# Mutating an antibody Fv against a Sphingomonas DUF1963 protein

A tryptophan set in a helix marked this site on a DUF1963 domain-containing protein from Sphingomonas, with strands and loops close by. The binder was an antibody Fv, numbered sequentially along each chain. Below, binder residues carry a VH or VL label, and all others belong to the target. Every structure and change in binding was predicted, not measured.

Target sequence: MTTEKTQGDAAAILKRIGLELPPTAKSEFAEQNSGQDDSARLVAVMPMGDWKALLARLPMPESDQAPFEAEANFHLGADKGQWTPGKAKGLETVQLPWHGGAESLNLGIAPAGQDEVRLFIYWYQL

Starting Fv: VH: EVQLQQSGTVLARPGASVKMSCEASGYTSTNFYIHWVKQRPGQGLEWIGAIYPGDGDTSYIQKFKGKAKLTAVTSTTSVYMELSSLTNEDSAVYYCTLDRLLSAKMYWGQGTLVTVSA VL: EIVLTQSPVTLSVTPGDSVSLSCRASRDVSSLLHWFQQTSHESPRLLIKYATSLNSGIPSRFSGSGSGTDFTLSINSVETEDFGMYFCQQEYDTSRTFGGGTKLEIK

Computed backbone of the complex, before any changes:
Amino acid sequence: MTTEKTQGDAAAILKRIGLELPPTAKSEFAEQNSGQDDSARLVAVMPMGDWKALLARLPMPESDQAPFEAEANFHLGADKGQWTPGKAKGLETVQLPWHGGAESLNLGIAPAGQDEVRLFIYWYQL
Amino acid sequence: EVQLQQSGTVLARPGASVKMSCEASGYTSTNFYIHWVKQRPGQGLEWIGAIYPGDGDTSYIQKFKGKAKLTAVTSTTSVYMELSSLTNEDSAVYYCTLDRLLSAKMYWGQGTLVTVSA
Amino acid sequence: EIVLTQSPVTLSVTPGDSVSLSCRASRDVSSLLHWFQQTSHESPRLLIKYATSLNSGIPSRFSGSGSGTDFTLSINSVETEDFGMYFCQQEYDTSRTFGGGTKLEIK
Repeated sequence: MTTEKTQGDAAAILKRIGLELPPTAKSEFAEQNSGQDDSARLVAVMPMGDWKALLARLPMPESDQAPFEAEANFHLGADKGQWTPGKAKGLETVQLPWHGGAESLNLGIAPAGQDEVRLFIYWYQL
Repeated sequence: EVQLQQSGTVLARPGASVKMSCEASGYTSTNFYIHWVKQRPGQGLEWIGAIYPGDGDTSYIQKFKGKAKLTAVTSTTSVYMELSSLTNEDSAVYYCTLDRLLSAKMYWGQGTLVTVSA
Repeated sequence: EIVLTQSPVTLSVTPGDSVSLSCRASRDVSSLLHWFQQTSHESPRLLIKYATSLNSGIPSRFSGSGSGTDFTLSINSVETEDFGMYFCQQEYDTSRTFGGGTKLEIK
């Protein structure tokens, strides 16, 4: 009998992914799944300015194309429980090949109140 | 690509109200914020506030609370700004803008000139 | 509120001169500062994004430098189409304040 762990440790997930968030980031949700291919989901809120600094360090593709619009929600999967990217207003998404293309790091970013943003992370091994 | 089309020049008297529009094209969704900026002749730019067209949610800087009212038609890319109790200080060009969180691209409307005269 | 102070207010130059325009933020805004040009009564045109990145289609005579609180827009060998207003804007918070502008005019 196997029970999948639905609550993860945000710090452990970020270390596994190799992604450093600003110390001001507050985790709202963390989940990891182990199996044939590992995956993780994380939601964090951070100040807008810290997001912009993080963005400058990410290997972002040059993209303003329609496929990255939030209604597609393609890179983040379906809403489930506390994972609700489909309800995030102003959501923008991107898929990044990660660790030489062995993994996928899918990010979503949306405004969260006046001076904050909500970051959605969906990471998985390919 | 994204284009922001604004309504035309407005002539108004002191004390009146005016309403101007901004429509985004090149997108198929309403999942973005539209921001508004004021520029008086020979002056700098002032940020007014923003609206989310999907549900009409708004935010304003304090100076413009009560002066500007942002609205949207549900399920459209059209937003409106109404300026009330007009004075000469409201004479300006008003721009709508749209920017992306994942890029530095910023889109500006062509501006709406508002002239308030007695 | 984050205040951006631009200097000089007016800069009079001859075509071919090289100039630097200053923008100082009232607090650290990291590299989240943009430079715009506005000639005539047209909409502002983005020149430099994130302090140093030249926007697509902008001539290489424009460059940006700085981070934190002190930022500079440089124009190497000013051309006649460059005369007009230049504004900095911070994107560190949602107020997205602009500087008061620098007017670049012909001497």

Each mutant was compared with the parent sequence, meaning the best design up to that point.

## VH leucine 102 to glutamate

VH Leu102, in CDR-H3, lay against Trp51, Met60, Glu92, Thr93, Val94 and Ile109, and its backbone hydrogen-bonded to Glu92. Binding was evaluated for glutamate here, which was predicted to hurt it badly. The mutant could not be placed reliably. A carboxylate was probably unwelcome among oily side chains and beside Glu92.

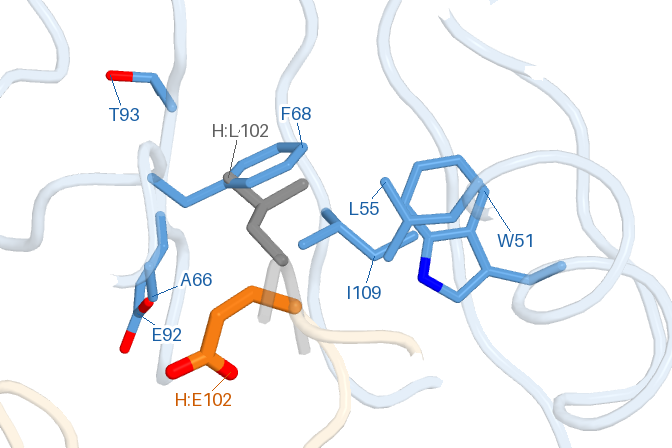
VH leucine 102 to glutamate near Trp51, Glu92 and Ile109, with the old side chain gray, the new one orange and target residues blue. Each close-up shows one of several predicted models, with close polar atoms joined by dashes; a bond that most other predictions lack is treated as absent in the text.

## VH tyrosine 52 to leucine, aspartate 57 to tryptophan and leucine 101 to histidine

In CDR-H2, VH Tyr52 rested on Lys89 and VH Asp57 formed a salt bridge with it. VH Leu101 nestled among Met48, Glu92, Ile109, Ala110 and Pro111. Together, the mutations greatly impaired predicted binding. The pose became uncertain, and no single mutation could be blamed.

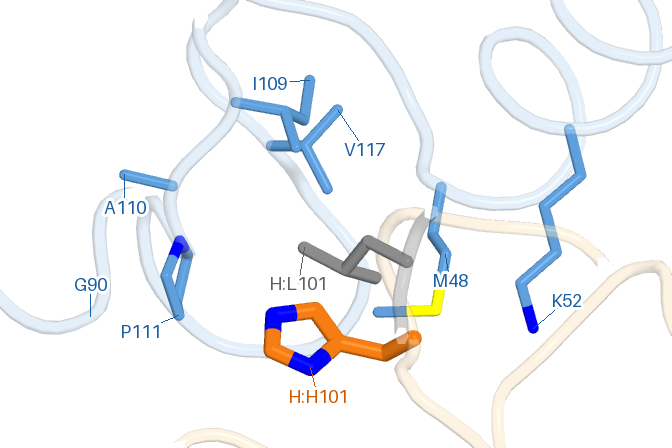
VH leucine 101 to histidine near Met48, Ile109 and Pro111.

## VH leucine 101 to glycine

Besides occupying that largely nonpolar pocket, VH Leu101 made backbone hydrogen bonds to Trp51 and Glu92. The computed verdict on glycine was much weaker binding. No dependable pose emerged. Removing the side chain probably emptied the pocket and loosened the loop.

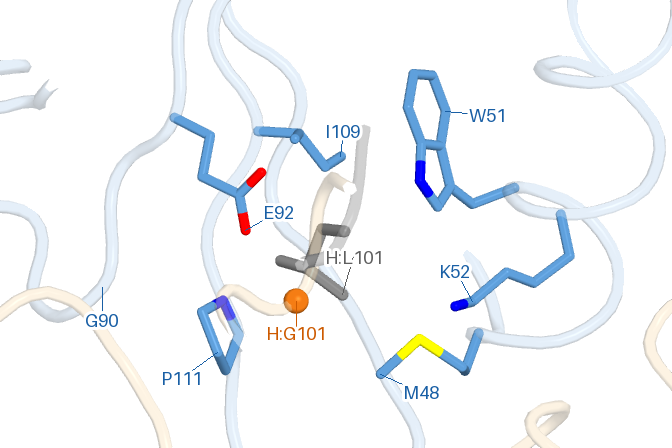
VH leucine 101 to glycine, laid onto the earlier pose, near Met48, Trp51 and Ile109.

## VH arginine 100 to alanine

VH Arg100 leaned on Glu92 and formed a salt bridge with it. The alanine variant brought no predicted gain or loss, and was not kept. Its backbone bonded to Lys52, and the pose shifted so that VH Ser29 and VH Asn31 met Glu92, perhaps compensating for the lost bridge.

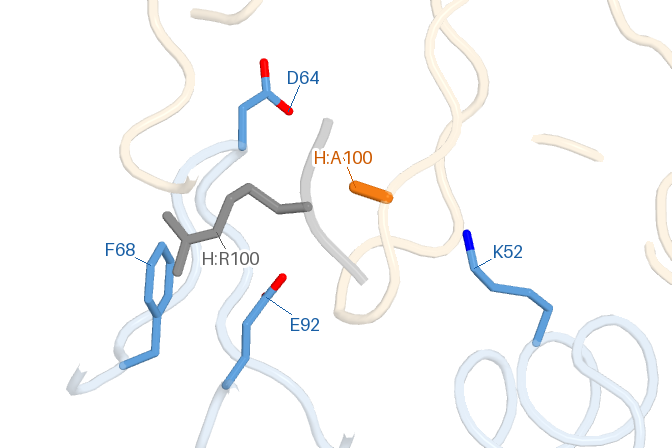
VH arginine 100 to alanine near Lys52 and Glu92.

## VH tyrosine 52 to glutamate, leucine 102 to histidine and tyrosine 107 to histidine

VH Tyr52 touched Lys89, VH Leu102 sat beside Trp51, and VH Tyr107 hydrogen-bonded to Asp64. The modelled outcome for engagement of the target was a loss. The pose was unreliable. Polar histidine may have suited its oily surroundings poorly, but it was not tested alone.

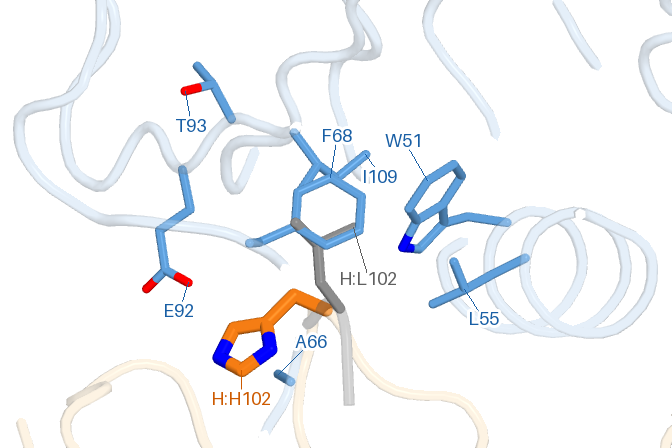
VH leucine 102 to histidine near Trp51, Glu92 and Ile109.

## VL threonine 94 to alanine

VL Thr94, in CDR-L3, hydrogen-bonded to Asp115 and the backbone of Gln114. In the predictions, alanine neither helped nor hurt binding, and the parent sequence stayed. Alanine only grazed those residues, suggesting that the bonds were worth little, as is common where water competes for them.

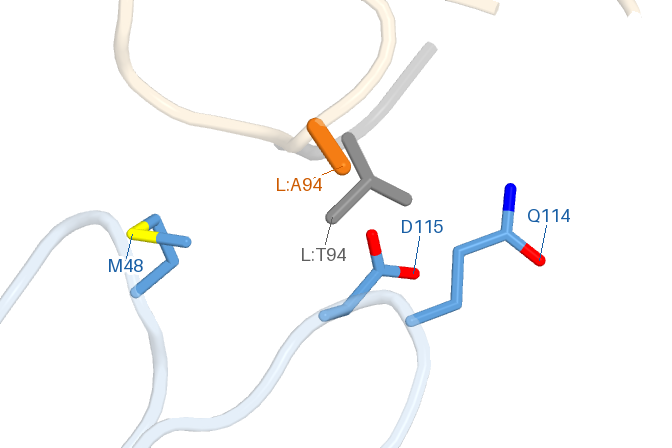
VL threonine 94 to alanine near Gln114 and Asp115.

## VH serine 29 to glycine

VH Ser29, in CDR-H1, only brushed Glu69. Glycine greatly improved predicted binding, and this mutant became the parent sequence. Glycine itself merely skimmed Ala66, but the pose shifted: VH Tyr27 and VH Asn31 met Glu92, and VH Tyr33 moved from Pro111 to Met48. Added flexibility may have allowed this, though the contacts did not explain the size of the gain.

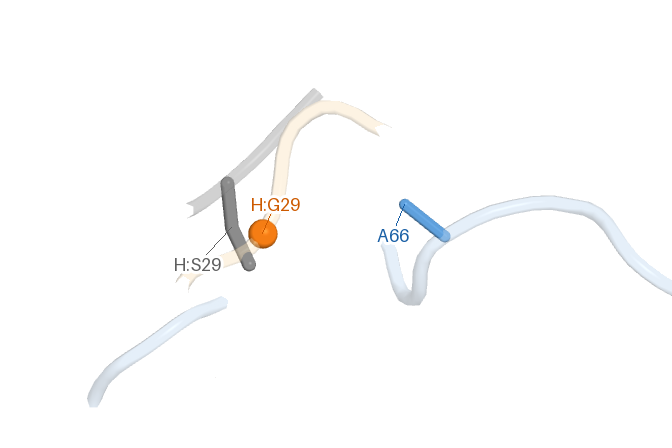
VH serine 29 to glycine near Ala66, with the old binder laid onto the new pose.

## VH arginine 100 to isoleucine

VH Arg100 now paired with Glu92 and made a backbone hydrogen bond to Lys52. The verdict on isoleucine was weaker computed binding. The backbone bond survived, but the salt bridge went and VH Leu101 lost Ile109 and Ala110. Since alanine had been tolerated in the earlier parent sequence, the branched side chain or the changed pose may have mattered as much as charge.

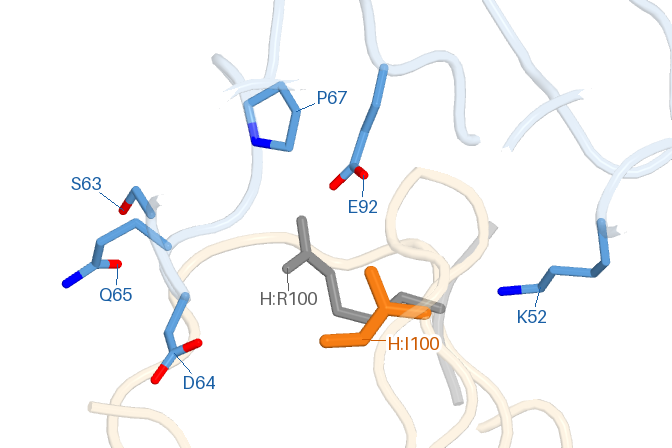
VH arginine 100 to isoleucine near Lys52, Asp64 and Glu92.

## VH alanine 104 to leucine

VH Ala104 scarcely reached Leu55. The leucine variant was predicted to bind better and became the parent sequence. It lay along Lys52, Leu55 and Ala56, probably covering nonpolar helix surface that alanine was too short to bury.

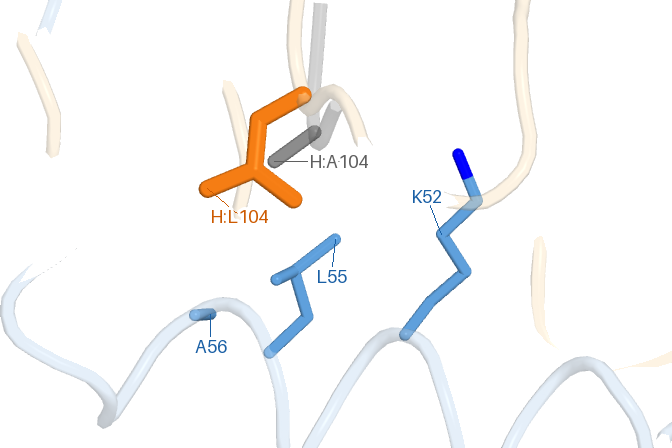
VH alanine 104 to leucine near Lys52, Leu55 and Ala56.

## VH methionine 106 to isoleucine

VH Met106 had no lasting contact with the target. The predicted outcome of isoleucine was no real change, and it was not kept. It too stayed clear of the target, which probably explained the indifference.

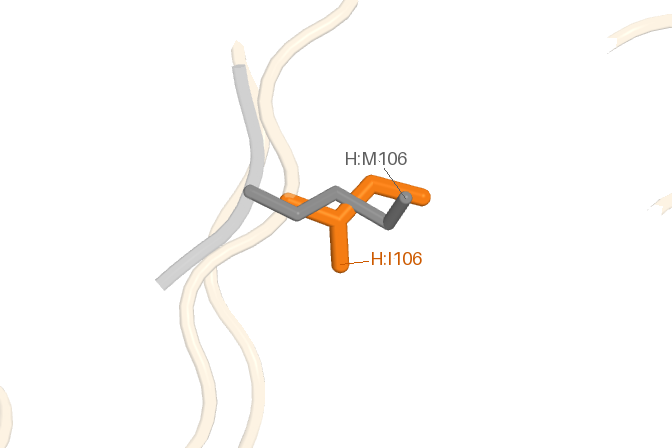
VH methionine 106 to isoleucine, with no target residue close enough to draw.

## VH glycine 29 to serine, VH leucine 102 to glycine and VL threonine 94 to leucine

VH Gly29 made no persistent contact, VH Leu102 lay against Trp51, Glu92, Thr93, Val94 and Ile109, and VL Thr94 hydrogen-bonded to Asp115. The combination helped predicted binding, and all three mutations entered the parent sequence.

VH Ser29 grazed Ala70, VH Gly102 made a backbone bond to Glu92, and VL Leu94 reached Met48 while its backbone bonded to Asp115. VL Glu91 regained a salt bridge with Lys52. New nonpolar contact or a more pliable CDR-H3 may have helped, but no mutation could be credited alone. Evidently neither VH Gly29 nor VH Leu102 was indispensable.

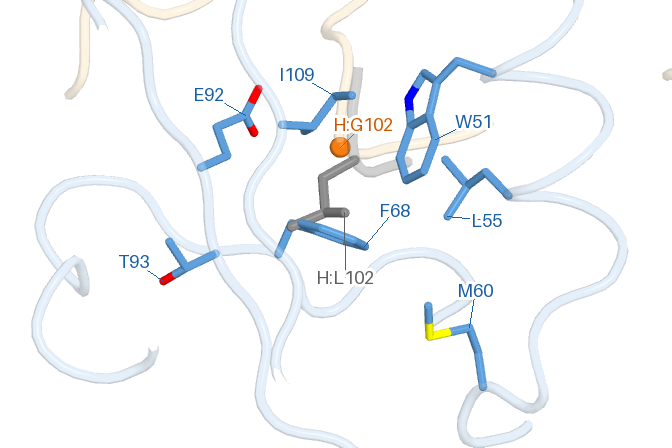
VH leucine 102 to glycine near Trp51, Glu92 and Ile109.

## VH leucine 104 to glutamate

VH Leu104 covered Leu55 and Ala56. Glutamate severely impaired modelled binding. It still touched both and even hydrogen-bonded to the Ala56 backbone, while VH Gly102 lost its bond to Glu92. The new bond probably could not repay the cost of pressing a charge onto nonpolar surface.

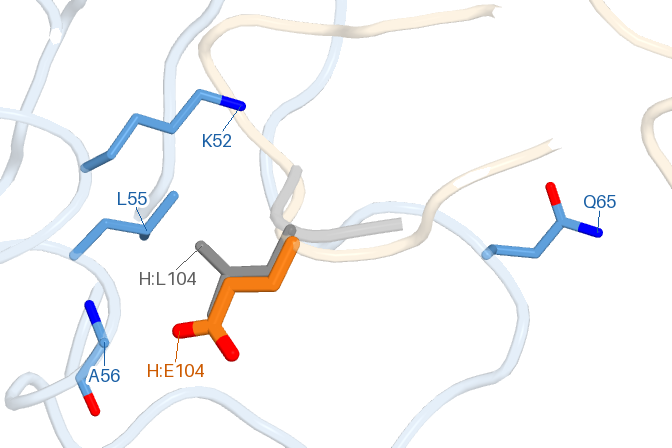
VH leucine 104 to glutamate near Leu55 and Ala56.

## VH tyrosine 33 to arginine

VH Tyr33 rested against Met48. The computed verdict on arginine was poorer binding. It hardly met Met48, and VL Tyr92 lost its contacts with Gly49 and Asp50. An aromatic ring likely made a better partner for methionine than a flexible, charged chain.

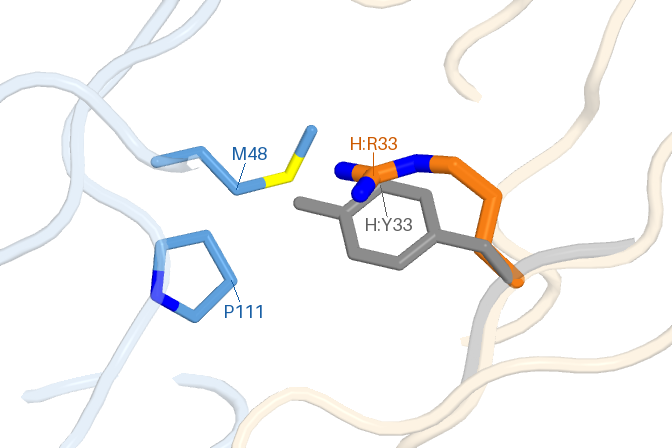
VH tyrosine 33 to arginine near Met48 and Pro111.

## VH glycine 102 to tryptophan

VH Gly102 offered only its backbone bond to Glu92. The tryptophan variant was expected to bind worse and was dropped. Its ring reached widely, including Trp51, Leu55, Met60, Val94 and Ile109, but the pose shifted and VH Asn31 and VH Arg100 lost their bonds to the Leu91 and Phe68 backbones. A pocket that had accepted leucine may have taken this bulk only by displacing the Fv.

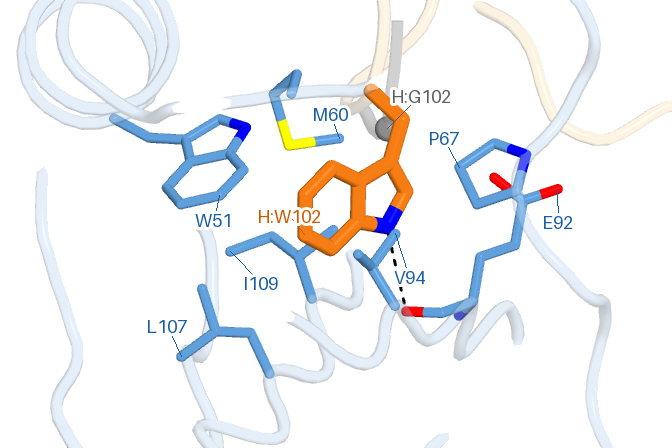
VH glycine 102 to tryptophan near Trp51, Met60, Val94 and Ile109.

## VH tyrosine 27 to leucine, tyrosine 33 to serine and leucine 104 to phenylalanine

VH Tyr27 lightly touched Ala70 and Glu92, VH Tyr33 lay on Met48, and VH Leu104 covered Leu55 and Ala56. The predicted outcome was a large loss. VH Phe104 kept the helix contacts, whereas VH Leu27 and VH Ser33 made no lasting ones. Losing the ring beside Met48 plausibly contributed, although the effects could not be separated.

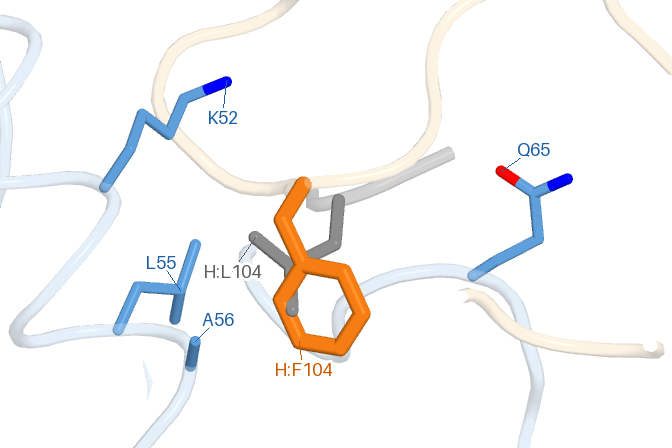
VH leucine 104 to phenylalanine near Leu55 and Ala56.

## VL tyrosine 50 to asparagine

VL Tyr50, in CDR-L2, by now only skimmed Lys52. Asparagine hurt predicted binding. It fell out of contact, while VH Leu104 moved against Lys52. So small a change in contacts did not explain the loss.

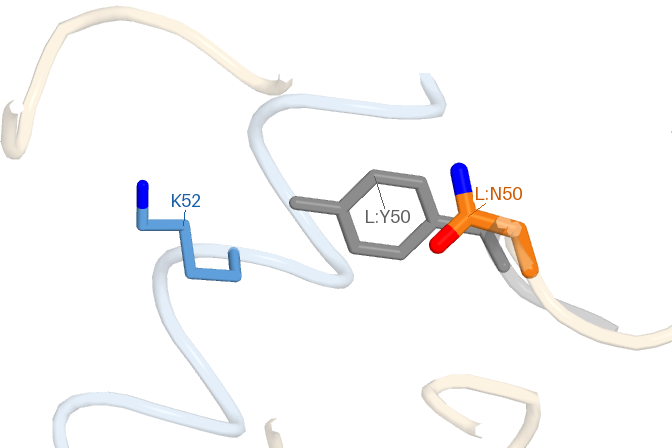
VL tyrosine 50 to asparagine near Lys52.

## The final design and the target's preferences

The best design combined VH leucine 102 to glycine, VH alanine 104 to leucine and VL threonine 94 to leucine, with VH Ser29 restored. It was predicted to bind far better than the starting Fv, with a confidently modelled interface.

Final Fv: VH: EVQLQQSGTVLARPGASVKMSCEASGYTSTNFYIHWVKQRPGQGLEWIGAIYPGDGDTSYIQKFKGKAKLTAVTSTTSVYMELSSLTNEDSAVYYCTLDRLGSLKMYWGQGTLVTVSA VL: EIVLTQSPVTLSVTPGDSVSLSCRASRDVSSLLHWFQQTSHESPRLLIKYATSLNSGIPSRFSGSGSGTDFTLSINSVETEDFGMYFCQQEYDLSRTFGGGTKLEIK

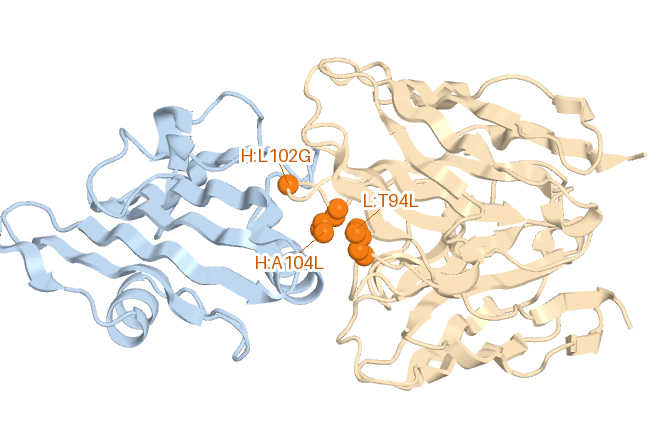
The final complex, with the target pale blue, the binder pale orange and side chains that differ from the start as orange spheres.

The predictions favored nonpolar side chains at the core: VH Leu101 among Met48, Ile109, Ala110, Pro111 and Val117, VH Leu104 on Leu55 and Ala56, and aromatic VH Tyr33 against Met48. VL Leu94 also met Met48, though its own contribution was never isolated. Around these, the favored design paired VH Arg100 with Glu92 and VL Glu91 with Lys52, bonded the CDR-H3 backbone to Trp51, Lys52 and Glu92, and retained VL Tyr50.

At VH 102, the predictions accepted leucine or, alongside other mutations, glycine, and disfavored glutamate and tryptophan. They also argued against stripping the side chain from VH 101, isoleucine at VH 100, and charge at VH 33 or VH 104. Overall, they favored moderately sized nonpolar groups on the target's oily patches, and extra contacts alone did not ensure better predicted binding.